# Designing a minibinder against nuclear transport factor 2

This site on nuclear transport factor 2 mixes aromatic and aliphatic side chains with polar side chains and exposed backbone groups. A binder has to cover the nonpolar surface while supplying hydrogen bonds to the polar groups it takes away from water. All structures and outcomes described here are inferred by computation, not observed in experiments.

Target sequence: MSLDFTAIATQFVAHYYSTFDSDRKNLAGLYRDNSMLTFEGAQSLGAQGITEKLTSLPFQKVKHEYGPPDAQPTATGGIIILVTGQLIVDDEQRPLGYSQAFQLSQDASGQWFVFNDIFKLVLL

Starting binder, 85 residues: MEPREIAARVSRRLQERGLEVAVFETSNNEGYPVFTFIINLEIPFNVLVLGPRNAEVLPSELAEDLEAAERRMELARELLREILR

The two are predicted to dock like this:
């Protein structure tokens, strides 16, 4: 476990949004059976349910533009991460503000995964 | 060998050599698991698992220091050959 939780969070967030914006079905391996996503108040559970939710979102193209993540260690050895930014979907000119929280945990083999994921659009 | 166990063994071998290792799992467009290794929190590469004894080390698009990444990838290839023997 590194003392540099900010470096892990920075690398994770870059990887997450690069994969999301490229082809979000490929995110499934970042989630586990006990992972939970809340997307604008709607809850999805487990890697399959979360992936189905993400691939059902009503846009074809997306780009996340975000500021530097903030991160803290959790009491259980995980990392809580807050990201703020905006997303640009399809050919629309108006960006959508958002906030997203992740909690990363390690599985039994020491690999990092997303245990909690909360996404909310932000009215400006 | 299961894909997550392959990745865990590579990670353990790298840690035994004094490297800090973080591993994340995604997949490629064909549905095969991809494990992104981030060495010393800076140097990424990918391991694509195609079967229980078949894995390939691939560059990561997030790599900034390509020479350091290539050195880490070559070490990972050597470890994979031993692990998947």

At the start, the binder's first strand makes backbone hydrogen bonds from Val23, Glu25 and Ser27 to target Trp112, Leu30 and Asn26, respectively. Each trial makes one replacement in the parent, meaning the best binder so far, and is judged against it.

1. Threonine 26 to valine changes a first-strand residue that rests against target His15 and Leu30. The modelled interface deteriorates, and the parent stays. Val26 cannot be placed reliably, so its contacts are unknown. Valine is about the size of threonine, which suggests that the missing hydroxyl matters.

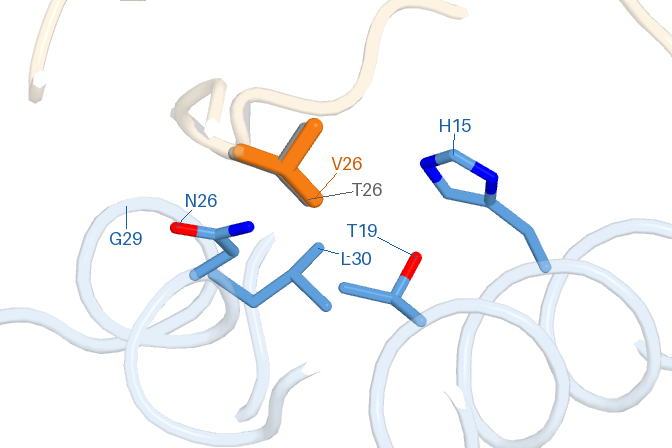
Threonine 26 to valine, with the old side chain in gray, the new one in orange, and target His15, Thr19, Asn26, Gly29 and Leu30 in blue. Here and below, any dashes link polar atoms that lie close in one sampled model; the text follows the consensus of the predictions, so the two can differ.

2. Asparagine 28 to serine shortens a first-strand side chain that only grazes target Asn26. The variant scores about level with the parent and is not kept. Ser28 makes the same marginal contact, so probably little is gained or lost.

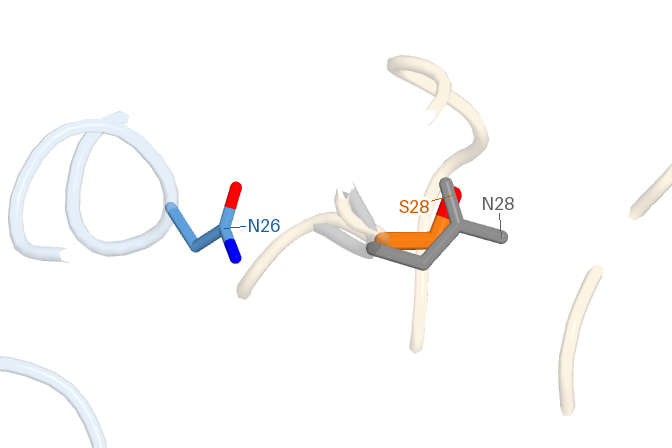
Asparagine 28 to serine, beside target Asn26.

3. Threonine 36 to leucine alters a second-strand residue that lies against target His15 and hydrogen-bonds to it. The result is far inferior by the score, and Thr36 stays. No dependable pose emerges. Leucine is larger and has no hydroxyl, so crowding, loss of polarity or both may be responsible.

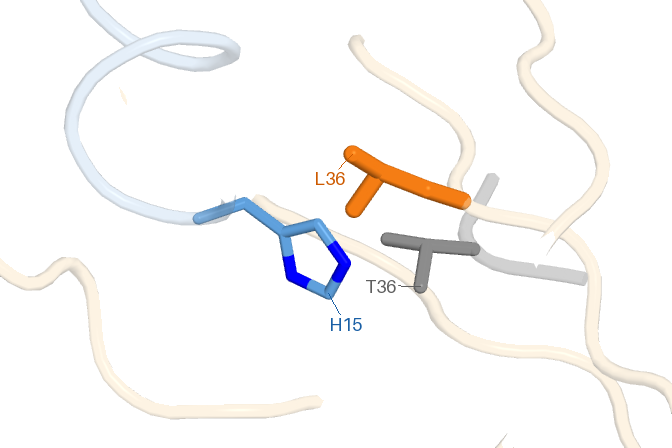
Threonine 36 to leucine, beside target His15.

4. Valine 49 to phenylalanine enlarges a third-strand residue with no consistent target contact. The modelled interface is essentially unchanged, and the parent stands. The ring finds no lasting partner on the target either, which likely explains the indifference.

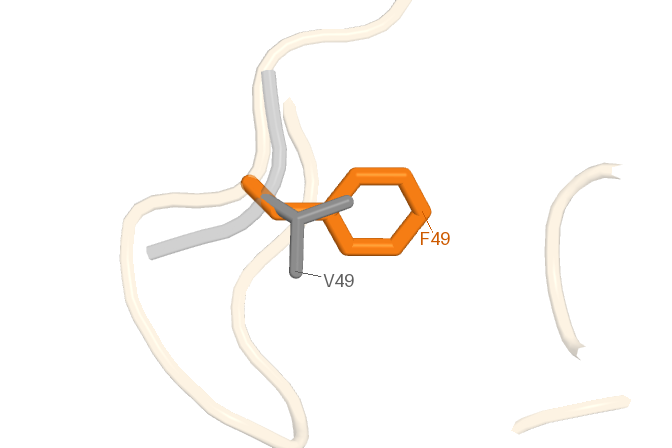
Valine 49 to phenylalanine, with no target residue near enough to draw.

5. Glutamate 42 to arginine reverses the charge of a third-strand residue that brushes target Gln11. The replacement is predicted to improve binding and enters the parent. Arg42 also only brushes Gln11, so the contacts do not explain the gain. Longer-range electrostatics is one possibility.

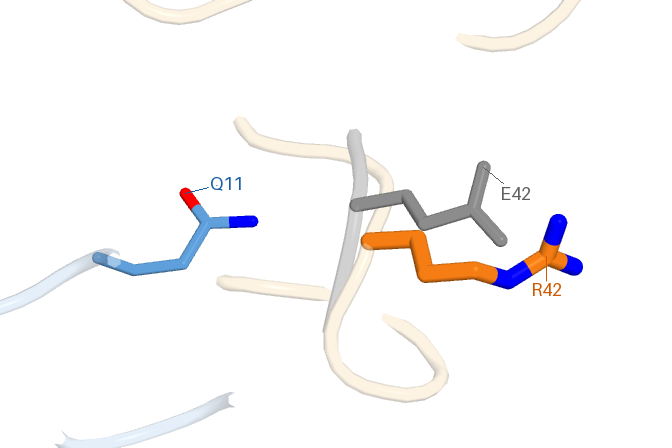
Glutamate 42 to arginine, near target Gln11.

6. Leucine 41 to glycine removes a loop side chain that packs against target Asp4, Ala7 and Ile8; Leu41 also has a backbone hydrogen bond with target Gln11. The modelled interface improves greatly, and Gly41 is carried forward. Glycine merely skims target Ala7 and Gln11, while binder Glu20 gains contact with target Leu3. A smaller, more flexible residue may let the binder settle more favorably, outweighing the local packing lost.

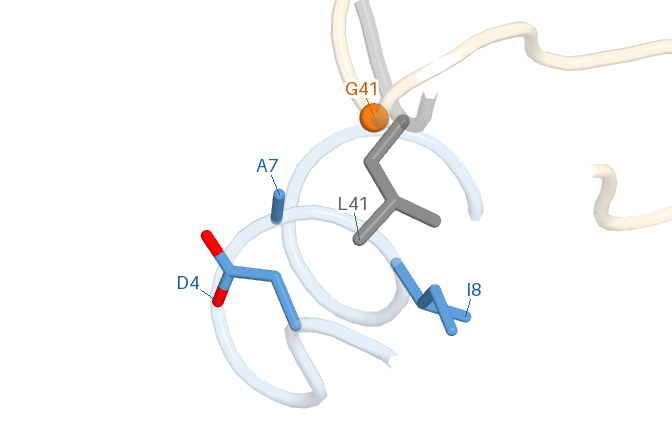
Leucine 41 to glycine, with target Asp4, Ala7 and Ile8.

7. Asparagine 28 to histidine returns to the strand position that lightly touches target Asn26. This variant scores below the parent and is dropped. His28 touches just as lightly, but binder Ser27 trades a hydrogen bond to target Asn26 for simple packing, and binder Glu20 leaves target Leu3. The ring may do its harm indirectly, by disturbing its neighbor.

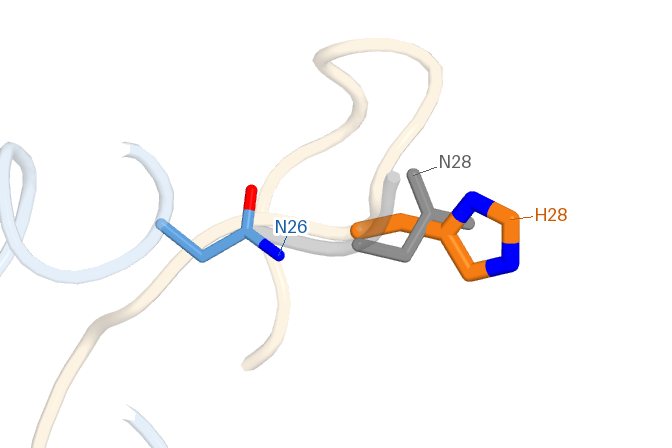
Asparagine 28 to histidine, beside target Asn26.

8. Glutamate 20 to methionine removes the charge from the loop residue lying against target Leu3. Predicted binding is about the same, so Glu20 remains. Met20 makes only glancing contact with target Ser2, Leu3 and Asp4, apparently finding no snug nonpolar site.

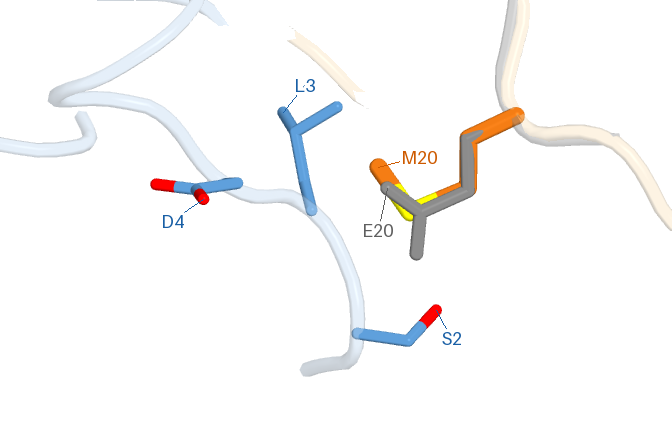
Glutamate 20 to methionine, with target Ser2, Leu3 and Asp4.

9. Asparagine 28 to aspartate puts a negative charge on the residue that grazes target Asn26. The score hardly moves, and the parent is retained. Asp28 keeps the faint contact, while binder Glu20 loses its packing with target Leu3. That loss also occurs in trial 7, so it is unlikely to explain the histidine result alone.

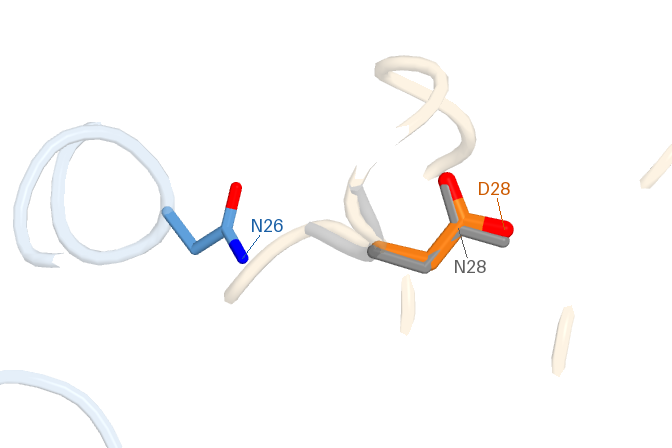
Asparagine 28 to aspartate, beside target Asn26.

10. Serine 60 to aspartate changes a loop residue that has no stable contact with the target. The variant is superior by the score and becomes the parent. Asp60 hydrogen-bonds to target His15 and packs against it. Binder Phe24 also meets His15 while leaving target Ile8 and Leu104, and binder Thr26 loses its His15 contact. A carboxylate is a good acceptor for a histidine ring NH, which plausibly accounts for the gain.

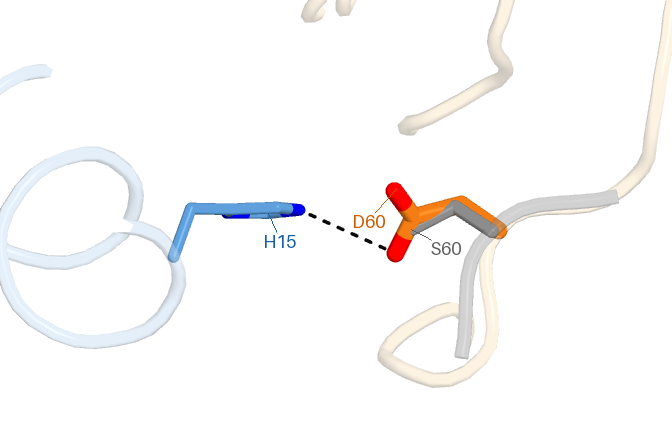
Serine 60 to aspartate, with target His15.

11. Asparagine 29 to serine shortens a loop residue that hydrogen-bonds to target Asn26. The two designs score alike, and Asn29 stays. Ser29 scarcely reaches Asn26 and the bond is gone. It may be worth little because water can take its place.

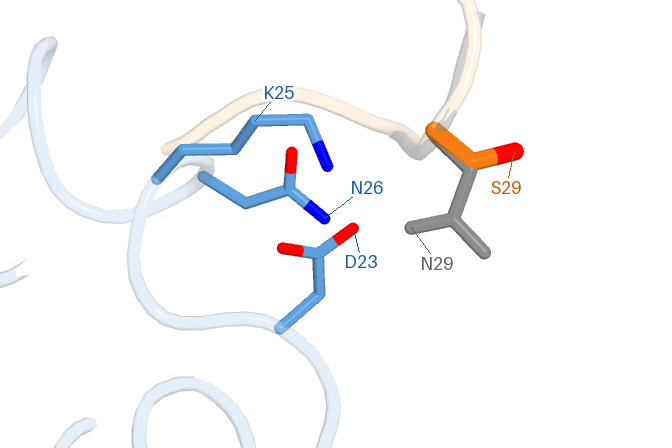
Asparagine 29 to serine, with target Asp23, Lys25 and Asn26.

12. Leucine 62 to tyrosine puts an aromatic ring at a loop position that sits against target Ala14 and His15. The modelled interface deteriorates sharply, and the parent keeps Leu62. Tyr62 holds no steady contact with the target, and binder Asp60 loses both its bond and its packing with His15. Binder Phe24 shifts from His15 back to target Ile8 and Leu104, while binder Thr36 gains a hydrogen bond to His15. The ring probably cannot fit where leucine does and displaces the loop.

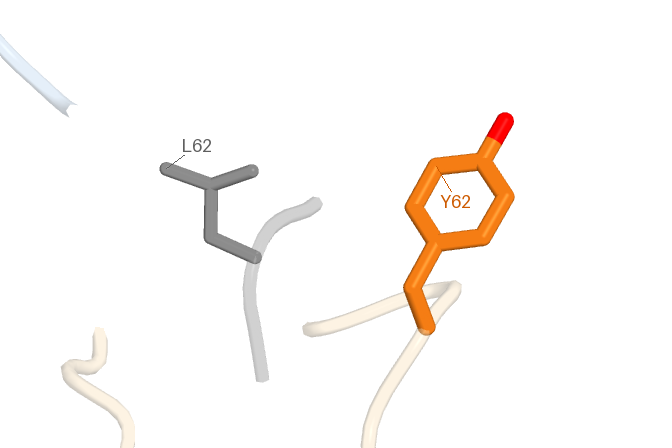
Leucine 62 to tyrosine, with the old binder overlaid on the new pose and no target residue near enough to draw.

13. Glutamate 25 to histidine changes a first-strand residue that lies against target Gly29 and pairs its backbone with target Leu30. The replacement is predicted to impair binding and is discarded. His25 preserves both contacts, although binder Arg4 stops packing against target Gln111. The local contacts offer no explanation; the lost negative charge or the change at Arg4 may contribute.

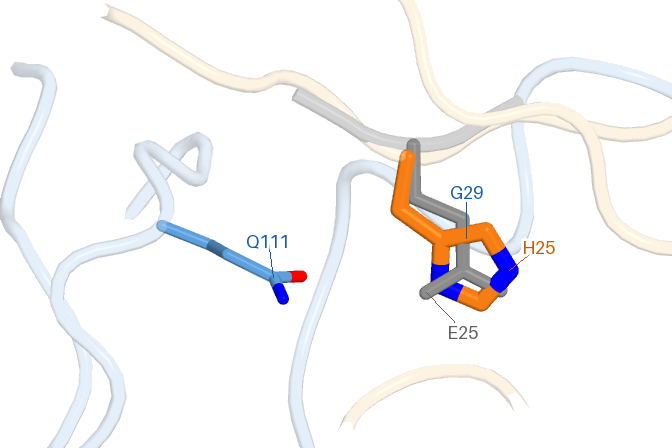
Glutamate 25 to histidine, with target Gly29 and Gln111.

14. Aspartate 60 to threonine exchanges the carboxylate that contacts and hydrogen-bonds to target His15 for a neutral, branched side chain. The variant is inferior by the score, so Asp60 remains. Thr60 makes no lasting target contact. Binder Phe24 and Thr26 revert to their packing from before trial 10, and binder Arg4 loses its packing with target Gln111. Neither serine nor threonine engages His15 from here, suggesting that aspartate's charge or reach is needed.

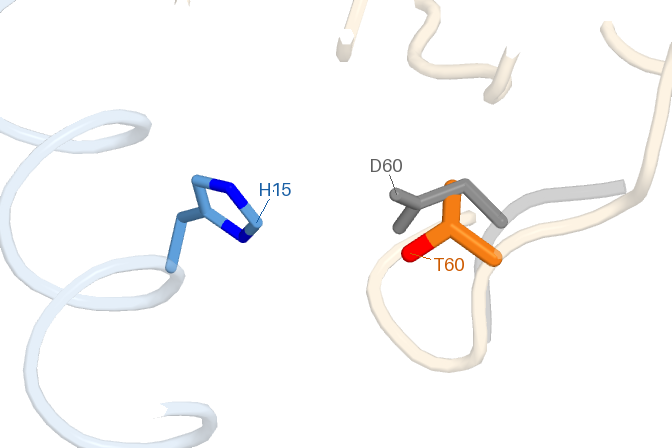
Aspartate 60 to threonine, with target His15.

15. Alanine 8 to serine adds a hydroxyl to a first-helix residue in slight contact with target Ser109 and Gln111. The modelled interface is neither clearly better nor worse, and Ala8 is kept. Ser8 forms a hydrogen bond to the backbone of target Ser109, perhaps only repaying the cost of removing water from both groups.

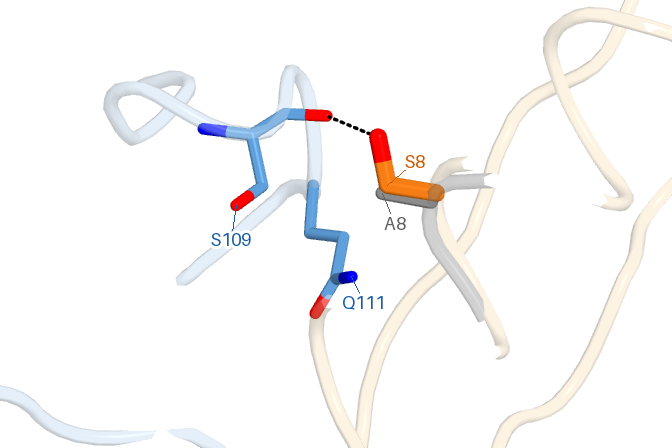
Alanine 8 to serine, with target Ser109 and Gln111.

16. Leucine 62 to phenylalanine places a ring without a hydroxyl at the position that packs against target Ala14 and His15. It scores far below the parent and is not adopted. Phe62 has no consistent target contact, and the bond from binder Asp60 to His15 is lost. Binder Phe24 shifts as in trial 12, and binder Thr36 swaps packing against His15 for a hydrogen bond. Since both aromatic residues fare badly, ring size or shape is a likelier cause than tyrosine's hydroxyl.

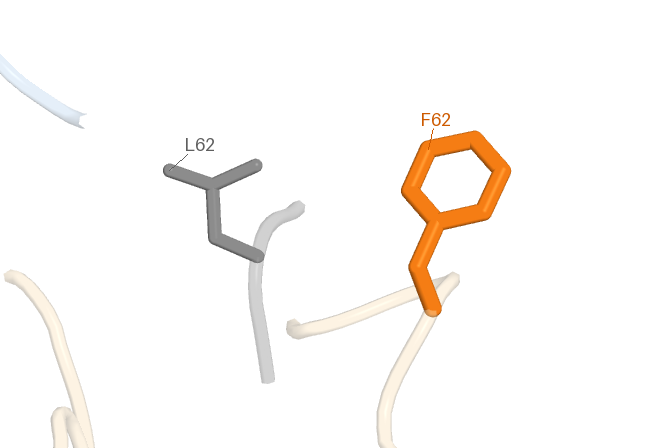
Leucine 62 to phenylalanine, with the old binder overlaid on the new pose and no target residue near enough to draw.

The best design is the parent established in trial 10, carrying glutamate 42 to arginine, leucine 41 to glycine and serine 60 to aspartate. It scores far above the starting binder, and its interface is predicted with confidence.

Final sequence: MEPREIAARVSRRLQERGLEVAVFETSNNEGYPVFTFIINGRIPFNVLVLGPRNAEVLPDELAEDLEAAERRMELARELLREILR

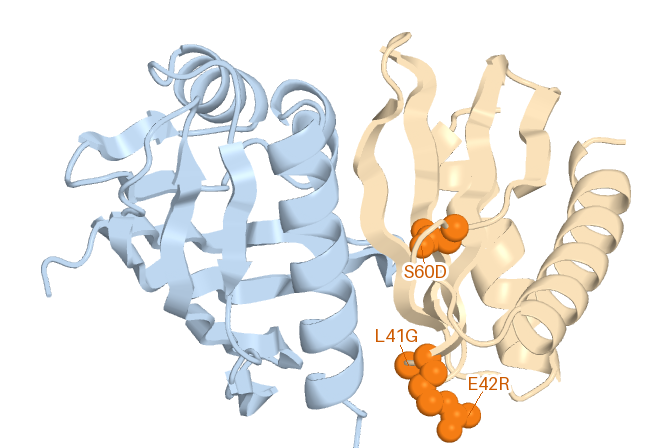
The final complex, with the target in pale blue, the binder in pale orange and the side chains that differ from the start as orange spheres.

The predictions favor a binder whose first strand makes backbone hydrogen bonds to target Trp112, Leu30 and Asn26, and sets the aromatic Phe24 against target Phe12, His15, Leu30 and Trp112. Around this core, binder Arg4 and Phe35 meet target Gln111, and binder Ala22, Ile38 and Glu61 meet target Ile8, Gln11 and Ser18, respectively. These side chains, like Phe24, are supported by the modelled structure but untested by replacement.

Near target His15, the predictions favor aspartate at binder position 60, the small, polar threonine at 36 and aliphatic leucine at 62. Elsewhere on the binder they prefer glycine to leucine at 41 by a wide margin, and arginine to glutamate at 42, and they retain Glu25 and Thr26. They weigh most heavily against aromatic rings at 62 and leucine at 36, and also against valine at 26 and histidine at 25 or 28. Adding or removing a peripheral hydrogen bond, as at binder positions 8 and 29, makes little predicted difference.